# Reading the interface between a minibinder and calpastatin

The starting design is a 69-residue minibinder that lays its second helix across the target, a bacterial calpastatin (possibly a single domain of it).

Target sequence: MNTDDTLKRFLEAQANDYTTALAEMKNGRKQSHWIWYIFPQIAGLGFSEMAKYYSIRDLNEATAYLNHPVLGSRLIEITRTLLQIDGKTATQIMGTPDDLKLRSCMTLFSQVPGADPVFQAVIDKLFAGAPDRRTLDKLKIG

Starting design: SESPAALRAEMRRALERLERELPVIRRELAEVRAAPDRGSGAGRRREHQLRMAVLQAEDTIVDLRAELQ

Predicted structure:
């Protein structure tokens, strides 16, 4: 358990890549490599060191992430930008398997009490309303 | 497109693609690191992009192999 500042890792990684990630989403296609810390997943889905390092431990950490004045605002901003992309599938925007990581991220943050509806809106638009079952299982929901 | 079998087939194709591409990306990274202008702003930005591409390919290969076992 990281007791120092569990969210600092996201701030550090995003300092280098957030502006690029946002620009790529505005242009409708992910072109560089930032998925782990821009659209983080619940812990336990990935096996790689990057996936483990940038995983969100539980719903409490997801809630803290969304309440963070920088990280929460950025996640909402980039998700709204992605939602505005028309005429493309999640695979066309993100590539495989980053499209599946996006679905997992949207599912996780949609479960935060009081969360912005944008996360569910992405699930509805790009994934036919079908959340990531693996994420829900890790959160012990349903 | 959303069936478990279709998803696994897409993962398998992605894995094969990445295994072919990774050596090419590594060669390109080595070339940028050896270039006369490697210390320039453009050279450093290109090196960063290629380093991240190698990391993502390696990471994704690990995850896909685990999923496809």
């Amino acid at each position: 358990m990281n007791t120092d500042d569990t969210l600092k890792r996201f701030l550090e990684a995003q300092a280098n890549d957030y502006t690029t990630a946002l620009a790529e989403m505005k242009n409708g296609r992910k072109q560089s490599h930032w998925i782990w810390y821009i659209f983080p997943q619940i812990a336990g889905l990935g096996f790689s060191e990057m996936a483990k390092y940038y995983s969100i431990r539980d719903l409490n950490e997801a809630t803290a992430y969304l309440n963070h004045p920088v990280l929460g605002s950025r996640l909402i901003e980039i998700t709204r930008t992605l939602l505005q992309i028309d005429g493309k599938t999640a695979t066309q925007i993100m590539g495989t398997p980053d499209d599946l990581k996006l679905r997992s991220c949207m599912t996780l943050f949609s479960q935060v009490p009081g969360a912005d509806p944008v996360f569910q809106a992405v699930i509805d638009k790009l994934f036919a309303g079908a959340p990531d079952r693996r994420t829900l299982d890790k959160l012990k929901i349903g | 497109s959303e069936s478990p079998a279709a998803l696994r087939a897409e993962m398998r194709r992605a894995l094969e693609r990445l295994e072919r591409e990774l050596p090419v990306i590594r060669r390109e990274l080595a070339e940028v690191r050896a270039a006369p202008d490697r210390g320039s702003g453009a050279g450093r930005r290109r090196e960063h992009q290629l380093r991240m591409a190698v990391l993502q390919a390696e990471d994704t290969i690990v995850d896909l192999r685990a999923e496809l076992q």

Helix 2 runs from target Asp17, past His33 and Trp36, to Phe47, Ser48 and Pro97, and ends in a salt bridge between binder Glu67 and target Arg134. Every structure and change in binding here is predicted, not measured. Each mutant is compared with the parent sequence, the best design so far, and its replacement is kept only where stated.

## The middle of helix 2 and the edge of helix 1

Binder Asp59 rests against target Trp36 and Ser48, hydrogen-bonding to both. How does D59F affect the thermodynamic favourability of binding?

Prediction: It goes down. The mutant cannot be placed reliably on the target, so crowding by the ring is only a guess.

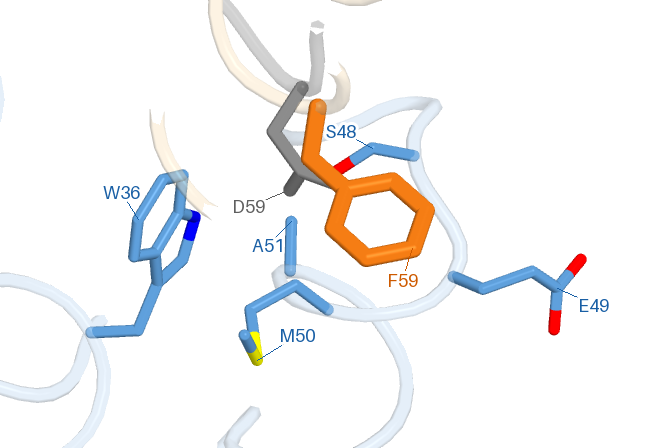
D59F, with the old side chain in gray, the new in orange, and target residues including Trp36 and Ser48 in blue. Each close-up shows one of several predicted models, with close polar atoms joined by dashes; a bond that most other predictions lack is treated as absent in the text.

On helix 1, binder Glu10 only grazes target Thr96. Where does the E10R mutant land relative to the parent sequence?

Prediction: Far above it. Arginine lies against target Thr91 and Thr96, hydrogen-bonds to both, and forms a salt bridge with Asp99. Offering that acid a positive partner probably explains much of the gain. E10R is kept.

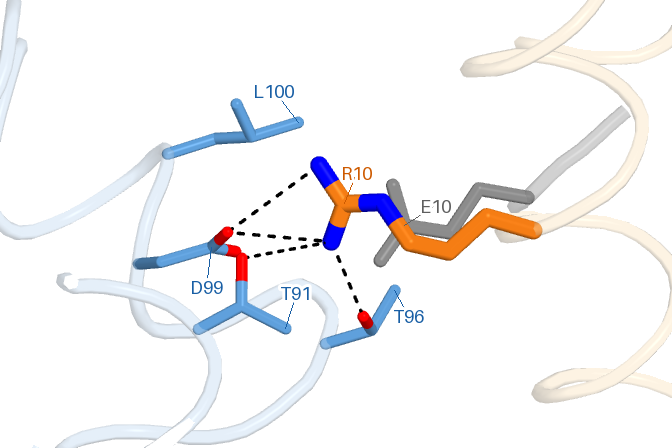
E10R beside target Thr91, Thr96 and Asp99.

Binder Gln56 hydrogen-bonds to target His33 and Asp98 and leans on Trp36. Does the Q56D mutant retain less affinity than the parent sequence?

Prediction: No, it holds more. Aspartate keeps the His33 bond and the Trp36 contact. Its shorter reach may fit well enough to offset the like charge of nearby Asp98. The parent sequence now carries E10R+Q56D.

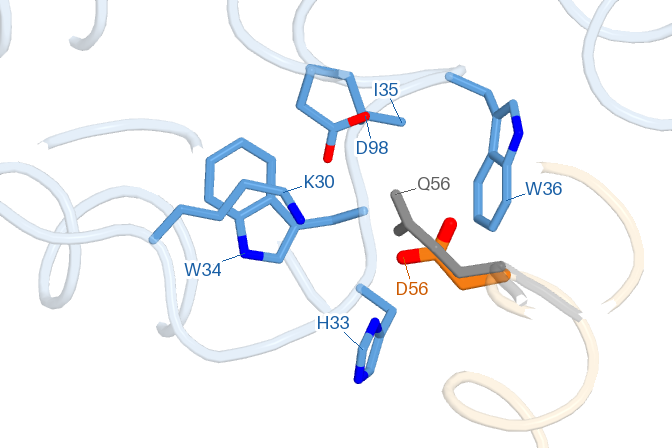
Q56D among target His33, Trp36 and Asp98.

Binder Ala14, on helix 1, now sits against target Thr96. Does A14H sacrifice binding strength?

Prediction: Yes, a great deal. Histidine keeps the contact and adds a hydrogen bond to the Thr96 backbone, so the contacts do not explain the loss. Space may be tight.

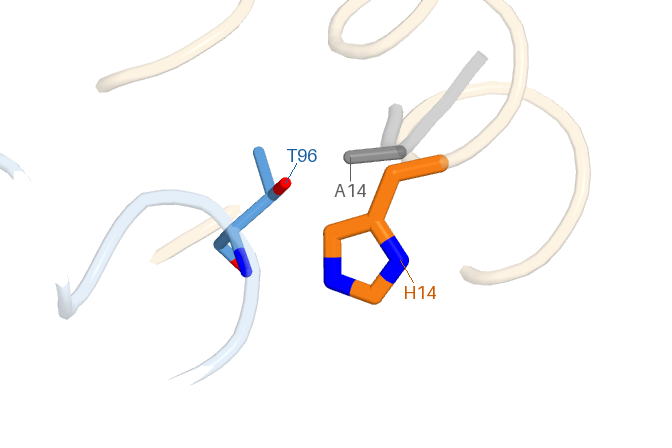
A14H next to target Thr96.

## Along the target's His33 and Ser48 loops

Binder Asp63 hydrogen-bonds to the backbone of target Phe47 and Ser48, and to the serine's side chain. Would D63Y make the binder better?

Prediction: Probably not; it looks unchanged. Tyrosine gives up those bonds, but meets target Pro97 and Lys101 and hydrogen-bonds to Arg134, apparently an even trade.

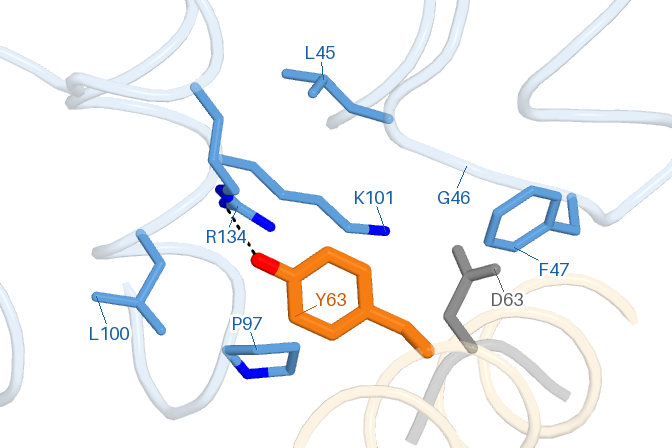
D63Y with target Phe47, Pro97, Lys101 and Arg134.

Threonine offers a hydroxyl in place of the Asp63 carboxylate that holds the target's Ser48 loop. Which direction does binding move with D63T?

Prediction: Downward. Threonine merely brushes target Phe47. The loop's hydrogen bonds are gone, seemingly with too little in return.

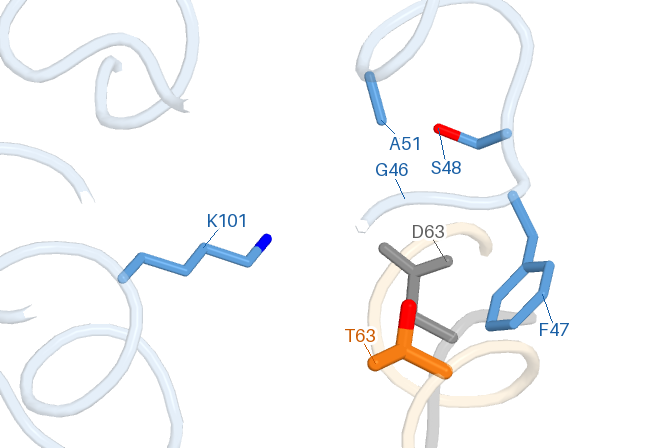
D63T near target Gly46, Phe47 and Ser48.

In the parent sequence, binder Asp59 hydrogen-bonds to target Trp36, Ser48 and the Met50 backbone. How does D59P affect the favourability of binding?

Prediction: It is about the same. Proline nestles against Trp36 and Met50, while binder Asp56 picks up a hydrogen bond to Trp36. Compact packing may offset the lost bonds and proline's usual cost in a helix.

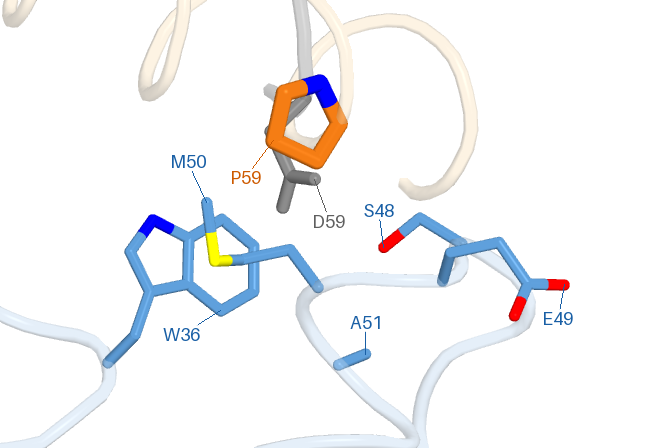
D59P facing target Trp36, Ser48 and Met50.

Binder Met52 lies across target Trp36 and Tyr37. Where does the M52I mutant land relative to the parent sequence?

Prediction: Below it. Isoleucine touches target His33 instead. The branched side chain probably lacks methionine's flexible reach toward the original rings.

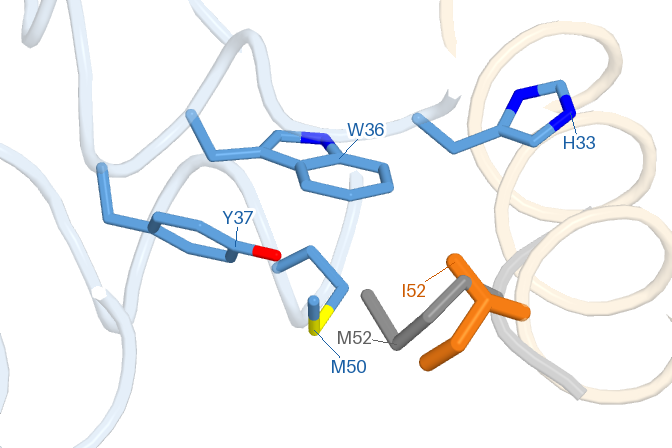
M52I with target His33, Trp36 and Tyr37.

The methyl group of binder Ala53 rests on target His33. Does the A53N mutant retain less affinity than the parent sequence?

Prediction: Yes, far less. Asparagine hydrogen-bonds to His33, and binder Asp63 gains a salt bridge with target Lys101. Neither explains the drop, though burying a larger, polar group may be costly.

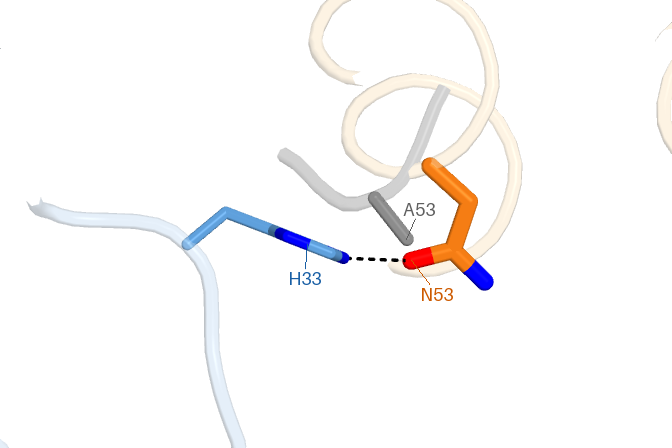
A53N against target His33.

## Around the target's Asp98 and Asp99

Binder Arg10 hydrogen-bonds to target Thr96 and pairs with Asp99. Does R10H sacrifice binding strength?

Prediction: Yes, heavily. Histidine still bonds to Thr96 but, being shorter and mostly neutral, makes no salt bridge. That points to the charge pair as arginine's main contribution.

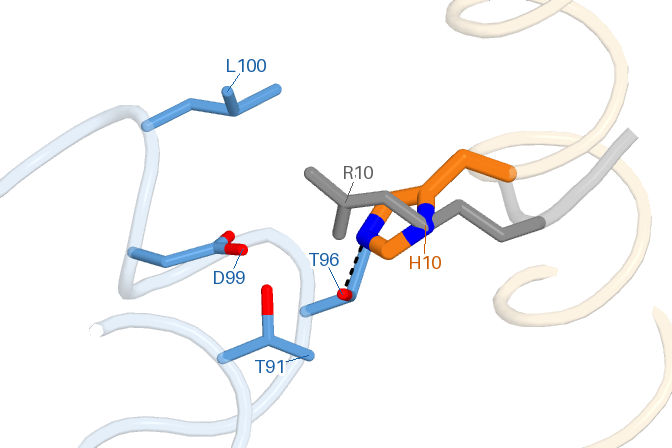
R10H near target Thr96 and Asp99.

Binder Asp56 bonds to target His33 and touches Trp36, close to Asp98. Would D56E make the binder better?

Prediction: Probably not; it looks worse. Glutamate keeps those neighbours and adds a salt bridge with target Lys30, so the contacts give no clear cause. Since glutamine also trails aspartate, length may be what matters.

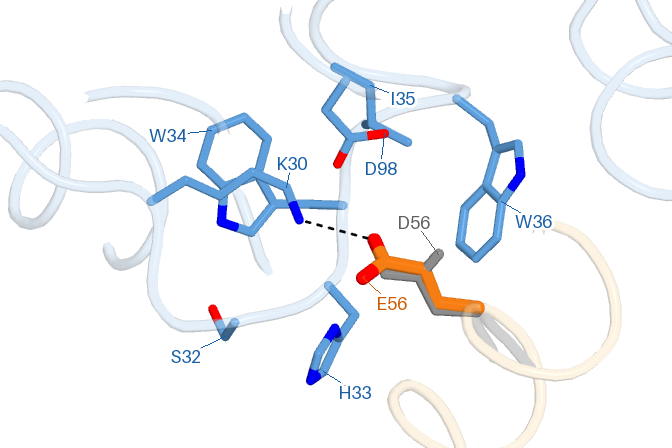
D56E among target Lys30, His33, Trp36 and Asp98.

Return to binder Arg10 and its links to target Thr96 and Asp99. Which direction does binding move with R10T?

Prediction: Sharply downward. Threonine only rests against Thr96, and binder Ala14 loses its own contact there. Again, the missing salt bridge is a likely cause.

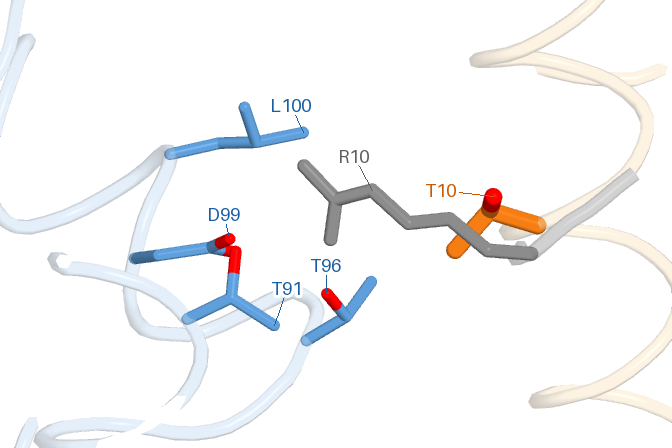
R10T beside target Thr96 and Asp99.

## The outer contacts of helix 2

Isoleucine puts a hydrocarbon where binder Asp63 hydrogen-bonds to target Phe47 and Ser48. How does D63I affect the favourability of binding?

Prediction: It goes down. Isoleucine scarcely reaches target Lys101. Like threonine, it seems to surrender the loop without finding tyrosine's alternative partners.

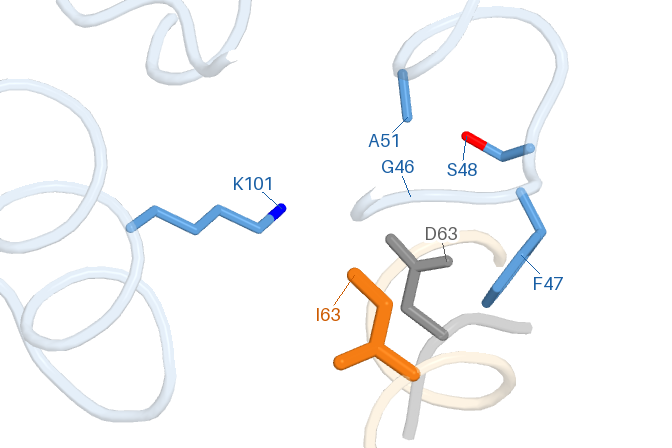
D63I with target Phe47, Ser48 and Lys101.

At the opposite end of the interface, binder His48 hydrogen-bonds to target Asp17. Where does the H48S mutant land?

Prediction: On par with the parent sequence. Serine makes no lasting target contact. Perhaps this peripheral bond is worth little, or shifts elsewhere, such as binder Arg10 bonding to target Thr91, make up for it.

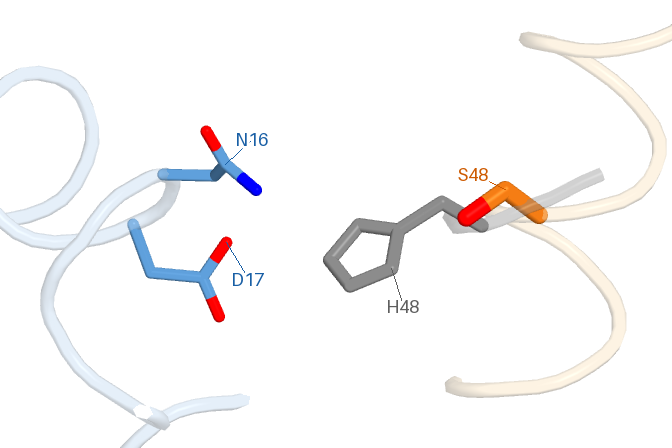
H48S near target Asn16 and Asp17.

Binder Val62 leans on target Phe47 and Ser48. Does the V62I mutant retain less affinity than the parent sequence?

Prediction: No, it retains about the same. Isoleucine meets the same residues, and its extra carbon appears neither to help nor to crowd.

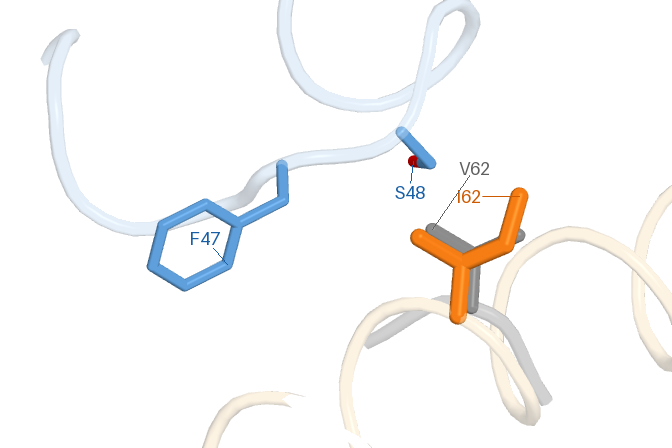
V62I against target Phe47 and Ser48.

## The centre, at the target's His33 and Trp36

Binder Ala53 sits on target His33, and glutamine would put a long amide there. Does A53Q sacrifice binding strength?

Prediction: Yes, strength is lost. Glutamine still touches His33, so no missing contact accounts for it. Taken with asparagine, this suggests a preference for a small, nonpolar residue.

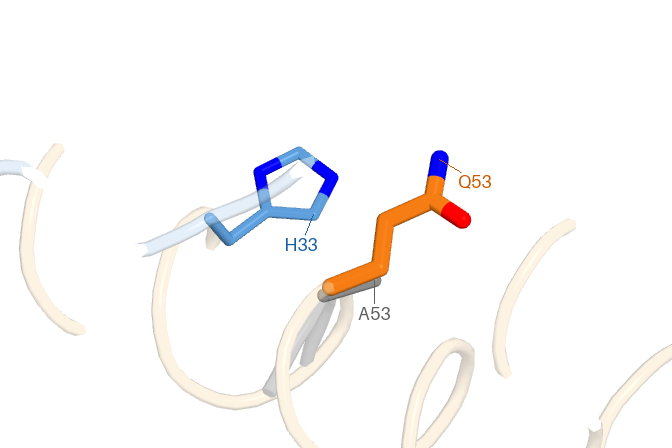
A53Q next to target His33.

Consider again binder Asp59, bonded to target Trp36, Ser48 and Met50. Would D59R make the binder better?

Prediction: Probably not; it looks much worse. Arginine touches Ser48 and Met50 but loses the hydrogen bonds and the Trp36 contact. As with phenylalanine, bulk is a plausible problem.

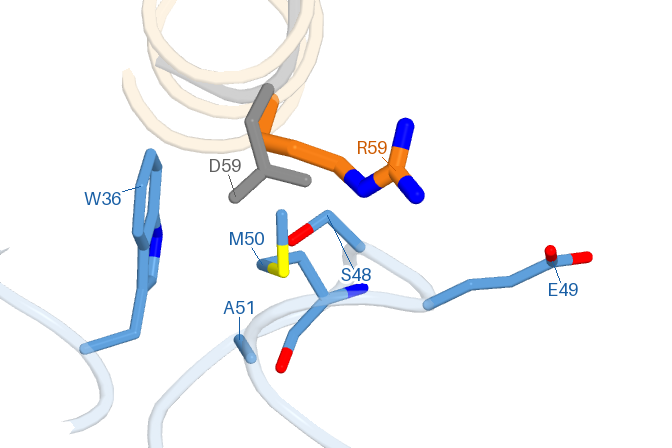
D59R with target Trp36, Ser48 and Met50.

Alanine removes the carboxylate through which binder Asp59 makes those same bonds. Which direction does binding move with D59A?

Prediction: Upward. Alanine tucks against target Trp36 and Met50, and binder Asp56 takes over the hydrogen bond to Trp36. The arrangement resembles proline's, but alanine suits a helix and probably avoids the cost of stripping water from a charge. D59A is kept.

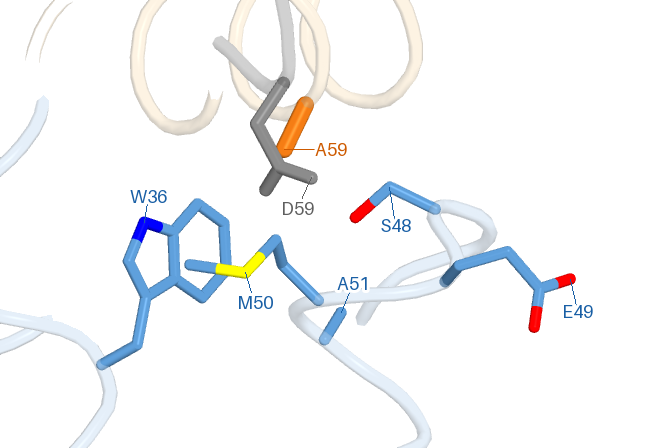
D59A facing target Trp36, Ser48 and Met50.

## The whole interface

The best design is E10R+Q56D+D59A, with a confidently modelled interface and far better predicted binding than the start.

Final sequence: SESPAALRARMRRALERLERELPVIRRELAEVRAAPDRGSGAGRRREHQLRMAVLDAEATIVDLRAELQ

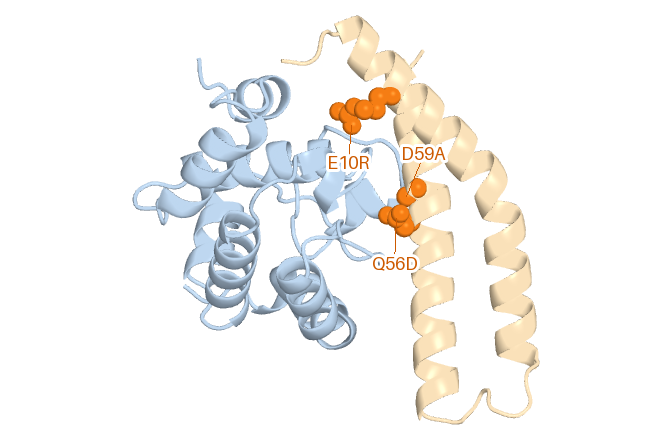
The final complex, with the target in pale blue, the binder in pale orange, and the side chains of E10R+Q56D+D59A as orange spheres.

What, then, does this target want? On helix 1, the predictions favour a long, positive side chain at binder position 10, where arginine reaches target Asp99. On helix 2, they favour a short aspartate at 56 for target His33 and Trp36, and alanine at 59 against Trp36 and Met50. Aspartate at 63 holds the target's Ser48 loop, with tyrosine a comparable alternative, and flexible methionine is preferred to isoleucine at 52. Binder positions 48 and 62 tolerate the replacements tried.

The predictions argue against enlarging binder Ala14 or Ala53 with polar groups, putting bulk at 59, lengthening 56, or placing threonine or isoleucine at 63. They also warn against trusting a new hydrogen bond for its own sake: on this surface, a small residue that fits is often expected to bind better.